# Side-chain choices in a minibinder against DinB

The site considered here, on damage-inducible protein DinB from Alphaproteobacteria, poses a problem of mixed chemistry. Its largely helical surface sets small and hydrophobic residues among charged ones, so a binder must cover nonpolar patches while accommodating groups that are costly to remove from water. Both the target–binder structures and the binding outcomes drawn from them are computed, not measured.

Target sequence: MLETFALLADYNAWANGRLYEAVAALSEADYRADHGAFFRSLEGTLNHLVVTDRVWLARFQGEQGPRDPLDAIVCPTFEALRAARAVEDARLIAFVAGLDADTIAATIRYRTLSTPMIIEQRLGDTIAHLFNHQTHHRGQAHALLTRITGEAPSLDLLVFQRLTGRGVRVEPVPA

Starting binder sequence: MSEREQVLLLEVEVQVLINKITGDLEAFEKRYNELKAKFEEMKKEGMFTPEEIKSLEAVFNFFKRYLKFRRSLQ

Here is the predicted structure of the unmutated complex.
Amino acid sequence: MLETFALLADYNAWANGRLYEAVAALSEADYRADHGAFFRSLEGTLNHLVVTDRVWLARFQGEQGPRDPLDAIVCPTFEALRAARAVEDARLIAFVAGLDADTIAATIRYRTLSTPMIIEQRLGDTIAHLFNHQTHHRGQAHALLTRITGEAPSLDLLVFQRLTGRGVRVEPVPA
Amino acid sequence: MSEREQVLLLEVEVQVLINKITGDLEAFEKRYNELKAKFEEMKKEGMFTPEEIKSLEAVFNFFKRYLKFRRSLQ
């Protein structure tokens, strides 16, 4: 389980890097345009992911996270958002690198943002949620990018695994 | 540029390098060495919080593992 979380943290940073590089090539108008997605636009979708990652990273460490609305635009420019994304990706890699079997099996307590409730949950299950949530909304952003430009970079986890040798062995096909 | 702006710029430069994992190994390694040296110099100058050092070291460790893997294919 620890090796899988390390893989997913590294992958998450790679996938975000590829997506953000493609988004950096767009006009500001295309970046901000409302295409009817769940968080409306690329700007809305990508800001949402930074908002939620900051909340989850605080919860993982027993802290009160930011209380921004889930649809907040916390970075006024794409440049600021890209820097924020890079910071959070590095924080996730470091956080996961510090885990051991006991910590991922332990429970955390946190307060929900919408309806005020106290939740107790296994840390490992909430980490799984974070990476699943990232993939979910990154897929929405990837679809928006494809709609705008007609193409988008591959974000397949399997591609990352093969490129980095994570759990794979590669050999040529005999002639 | 302010020290804080330089830190955020390095974070973005690291993100850009992560994205280059698909590419030319020599170009990747050259850029890795440049950014690692910049990180070590800035660290010596006390420009990072402890959390920033921890997070950036984790990313540079990932790059180092990636380089080791790529060199093993030669």

The 74-residue binder meets the target through helix 1, the following loop and helix 3. Each trial edits the incumbent, the best design so far, and is judged against it.

## Trial 1. E51R

E51R, in helix 3, is predicted to diminish binding sharply. The binder's Glu51 forms a salt bridge with target Arg91, whereas the variant cannot be placed reliably on the target. Replacing an attraction with repulsion between arginines is a plausible cause. Glu51 stays.

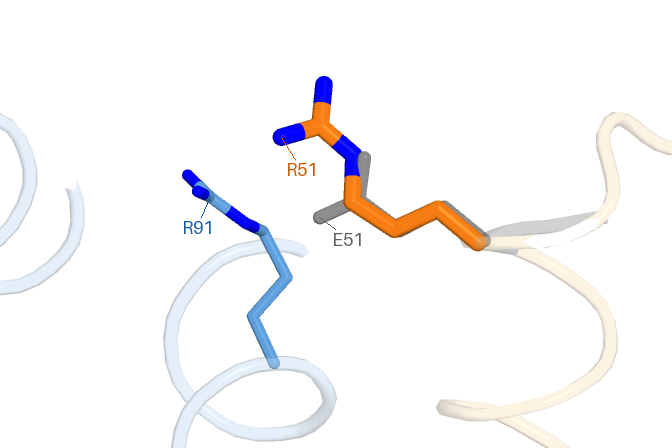
E51R beside target Arg91, with the old side chain gray, the new one orange and the target blue. Each close-up shows one of several predicted models, with close polar atoms joined by dashes; only those that persist from model to model count as bonds in the text.

## Trial 2. I21F

The loop edit I21F gives a much poorer predicted binder and is dropped. Binder Ile21 rests against target Trp14. A rigid phenyl ring may not fit the same space, although the variant has no dependable modelled arrangement in which to check this.

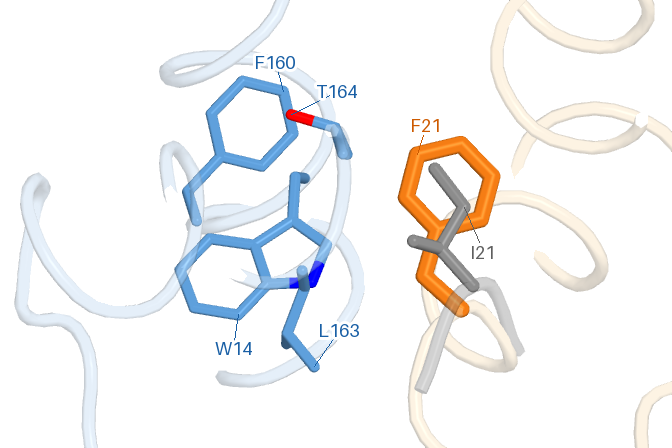
I21F with target Trp14, Phe160, Leu163 and Thr164.

## Trial 3. E11D and F69L

With E11D in helix 1 and F69L in helix 3, predicted binding is far weaker. In the incumbent, Glu11 touches target Val87, and Phe69 covers target Thr164 and Gly165. Both replacements are smaller and may lose reach, but the variant's placement is uncertain and neither edit can be blamed alone. Neither is kept.

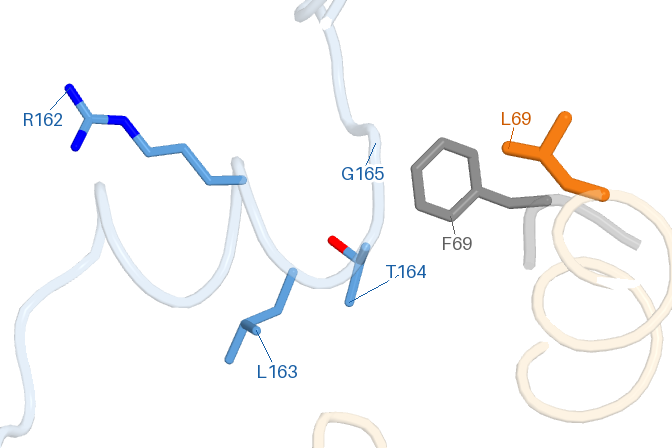
F69L, laid onto the incumbent's pose, near target Arg162, Leu163, Thr164 and Gly165.

## Trial 4. N19G

N19G, in helix 1, is predicted to boost binding greatly. Binder Asn19 lies against target Gly17 and Arg18, hydrogen bonding to the Arg18 backbone and to Glu21. Glycine gives up those bonds and only grazes target Trp14, Gly17 and Arg18.

Lost contacts do not explain a gain. Perhaps removing the side chain relieves crowding, or the amide's bonds fail to repay the cost of shedding water. This variant becomes the incumbent.

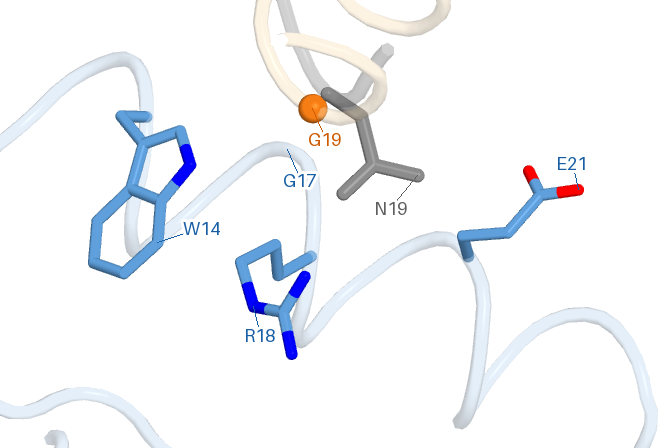
N19G facing target Trp14, Gly17, Arg18 and Glu21.

## Trial 5. E11F

Predicted binding is improved by E11F. Where the binder's glutamate reaches only target Val87, phenylalanine spreads across Ala86, Val87 and Ala90. A ring probably suits this nonpolar patch better than a carboxylate does. Binder Ser55 loses its contact with target Arg91, but the edit is carried forward.

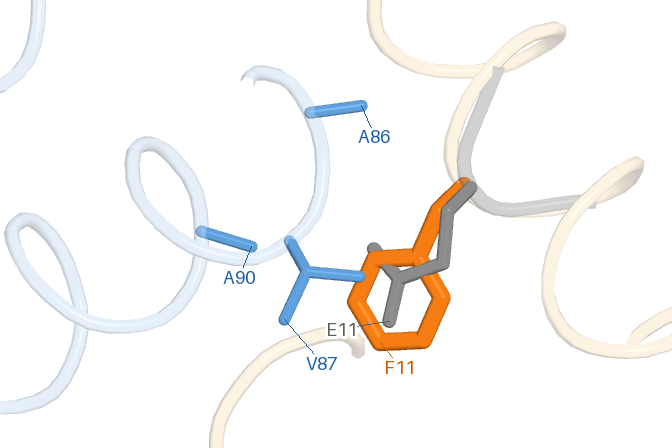
E11F with target Ala86, Val87 and Ala90.

## Trial 6. R71K

R71K, in helix 3, leaves predicted binding essentially unchanged. Neither side chain makes lasting contact with the target, and the positive charge is conserved, which probably accounts for the indifference. The incumbent retains Arg71.

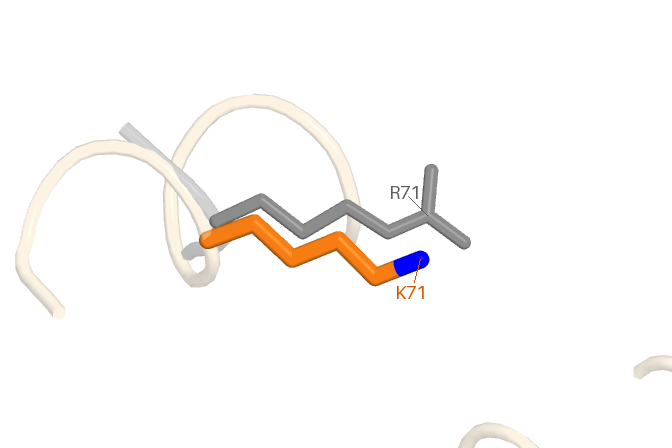
R71K, with no target residue near enough to be drawn.

## Trial 7. S55E

S55E, in helix 3, yields a poorer predicted binder. Glutamate preserves the serine's contact with target Ala90 and adds a salt bridge to target Arg91, while binder Glu51 stops resting against that arginine. The glutamates may compete for one partner and repel each other across a helical turn. Ser55 remains.

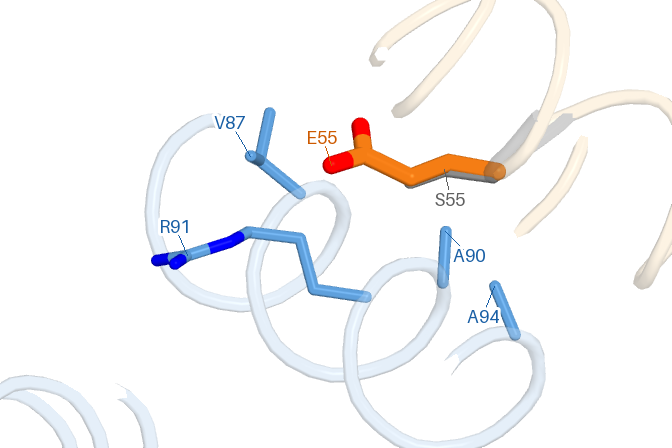
S55E among target Val87, Ala90, Arg91 and Ala94.

## Trial 8. A58V

Predicted binding is reduced by A58V, in helix 3. Binder Ala58 sits against target Ile93 and Ala94, and valine extends the contact to Ala97. Despite that reach, its branched side chain may crowd the helices, and valine is also less favorable in a helix. Alanine is retained.

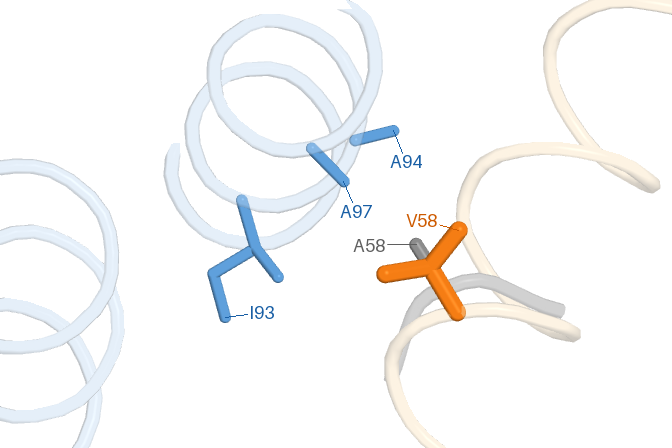
A58V opposite target Ile93, Ala94 and Ala97.

## Trial 9. V12Y and A58W

Combining V12Y in helix 1 with A58W makes predicted binding much weaker. Tyr12 meets target Arg82 and Ala83 as valine does, while Trp58 keeps target Ala94 but trades Ile93 for Ala97. New contacts elsewhere, including binder Gln15 with target Tyr20, do not compensate. Excess bulk at position 58 would agree with trial 8, though the tyrosine may contribute. Both edits are discarded.

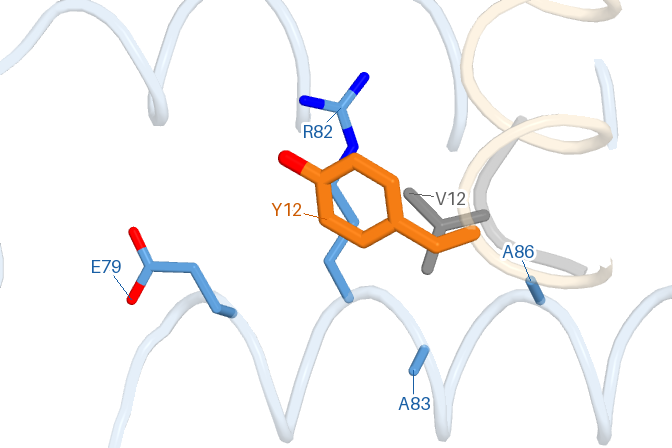
V12Y near target Glu79, Arg82, Ala83 and Ala86.

## Trial 10. T22W and F62R

Together, T22W in the loop and F62R in helix 3 are predicted to diminish binding. Trp22 leans on target Leu163, which threonine only brushes. Arg62 forms a salt bridge with target Asp10 and reaches Ile93, but lacks the phenylalanine's contact with target Phe160. Binder Gln15 also loses its hydrogen bond to target Arg82. These losses may outweigh the new charge pair, although the edits' effects cannot be separated. The incumbent stands.

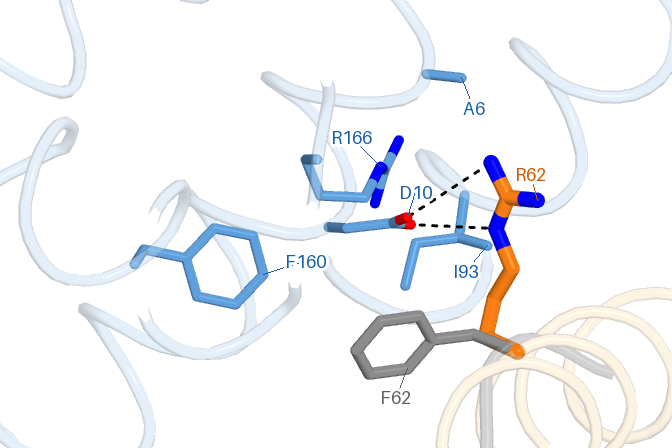
F62R with target Asp10, Ile93, Phe160 and Arg166.

## Trial 11. Q15N and T22G

The variant carrying Q15N in helix 1 and T22G is a better predicted binder. Asn15 stays against target Ala86, leaves Gly17, and hydrogen bonds to target Asp89 in place of Arg82. Gly22 keeps a glancing contact with target Leu163 and loses that with Arg18. The shorter amide may fit more easily, or glycine may relax the loop. Both pass into the incumbent, with the credit unresolved.

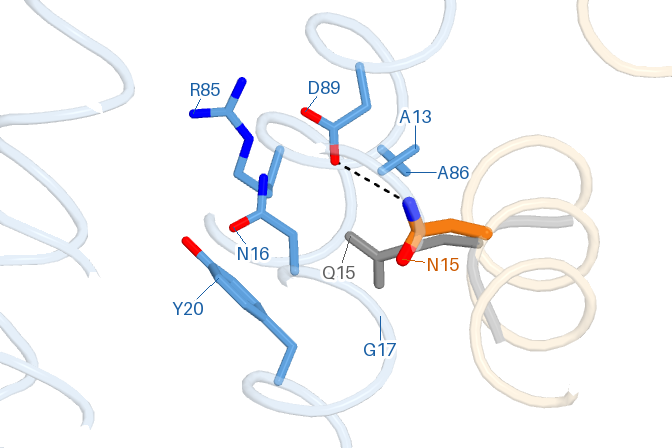
Q15N among target residues including Gly17, Tyr20, Ala86 and Asp89.

## Trial 12. S55A and F63A

Predicted binding is about the same with S55A and F63A, both in helix 3. Ala55 touches target Arg91 as well as Ala90, and position 63 has no persistent target contact before or after. A backbone hydrogen bond appears between binder Ile21 and target Trp14, without evident net benefit. The pair seems tolerated but is not adopted.

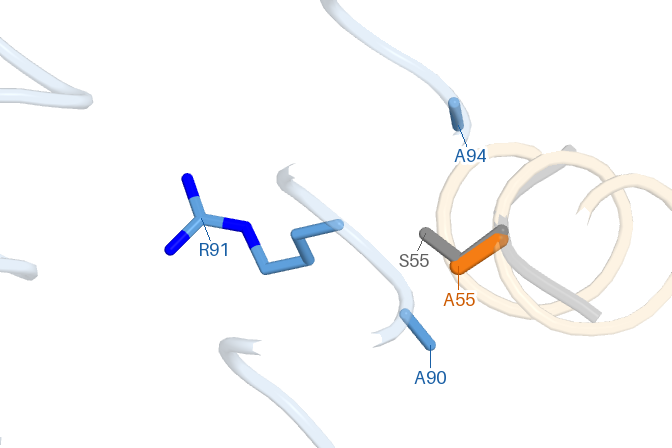
S55A beside target Ala90, Arg91 and Ala94.

## Trial 13. F69Y

F69Y produces a comparable predicted binder. Either ring lies over target Thr164 and Gly165, suggesting that the aromatic face supplies the contact and the hydroxyl adds little. Phe69 is kept.

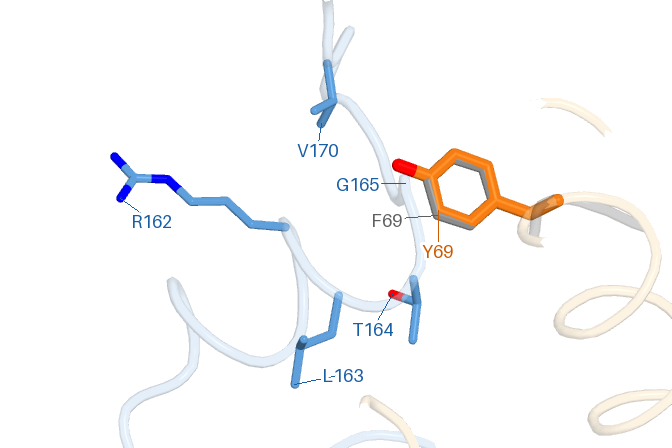
F69Y with target Leu163, Thr164, Gly165 and Val170.

## Trial 14. F11R and A58W

Predicted binding is greatly reduced when F11R accompanies A58W. Arg11 retains target Val87 but gives up Ala86 and Ala90, while Trp58 again exchanges target Ile93 for Ala97. Uncovering the nonpolar patch and crowding helix 3 could each contribute, and neither edit is carried forward.

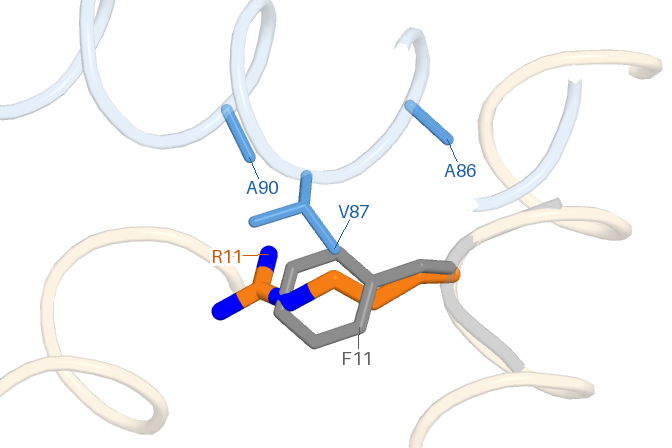
F11R facing target Ala86, Val87 and Ala90.

## Trial 15. F11Y and I21R

With F11Y and I21R, predicted binding is weaker. Tyr11 covers the same patch as phenylalanine. Arg21 leaves target Trp14 to form a salt bridge with Asp10 and touch Phe160 and Thr164.

Elsewhere, binder Phe62 shifts from target Phe160 to Ile93, and binder Asn15 loses its bond to target Asp89. Binder Arg65 pairs with target Glu3 but also approaches the like-charged target Arg166. This rearrangement suggests that Arg21 is disruptive, though the trial does not isolate it. The incumbent is retained.

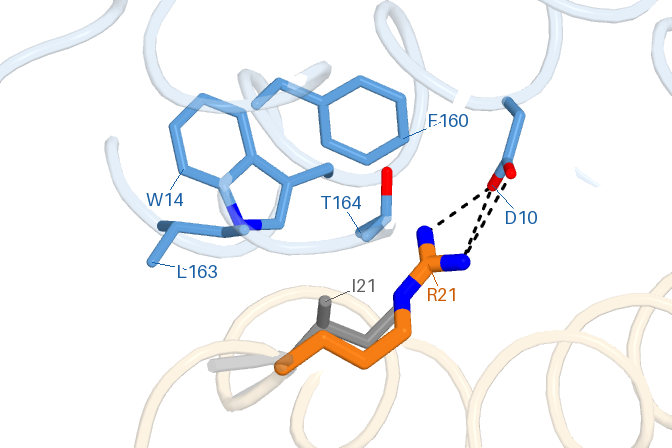
I21R near target Asp10, Trp14, Phe160 and Thr164.

## What the target favors

The best design is that of trial 11, carrying E11F, Q15N, N19G and T22G. It is a far better predicted binder than the start, and its interface is modelled with confidence.

Final binder sequence: MSEREQVLLLFVEVNVLIGKIGGDLEAFEKRYNELKAKFEEMKKEGMFTPEEIKSLEAVFNFFKRYLKFRRSLQ

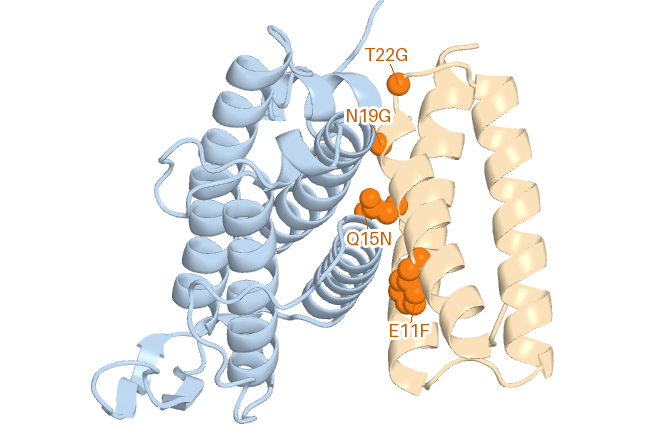
The final complex, with the target pale blue, the binder pale orange and side chains that differ from the start as orange spheres.

Along helix 1, the predictions favor Phe11 over the target's Ala86, Val87 and Ala90, and above all glycine at position 19. Asn15, bonded to target Asp89, and loop residue Gly22 are supported as a pair. Binder Val12 meets target Arg82 and Ala83, while Ile18, never varied, joins Ile21 against target Trp14.

Along helix 3, they favor small residues at positions 55 and 58, which with the untested Val59 cover target Ala90, Ile93 and Ala94. Aromatic residues complete the interface: Phe62 against target Asp10 and Phe160, the untested Tyr66 against target Thr164, and phenylalanine or tyrosine at 69 over target Thr164 and Gly165.

The predictions disfavor phenylalanine at binder position 21, arginine at 51, glutamate at 55 and added bulk at 58. Arginine at 11, 21 or 62 is also suspect, though only from paired edits. At this site, nonpolar coverage and compact side chains appear to serve predicted binding better than additional salt bridges.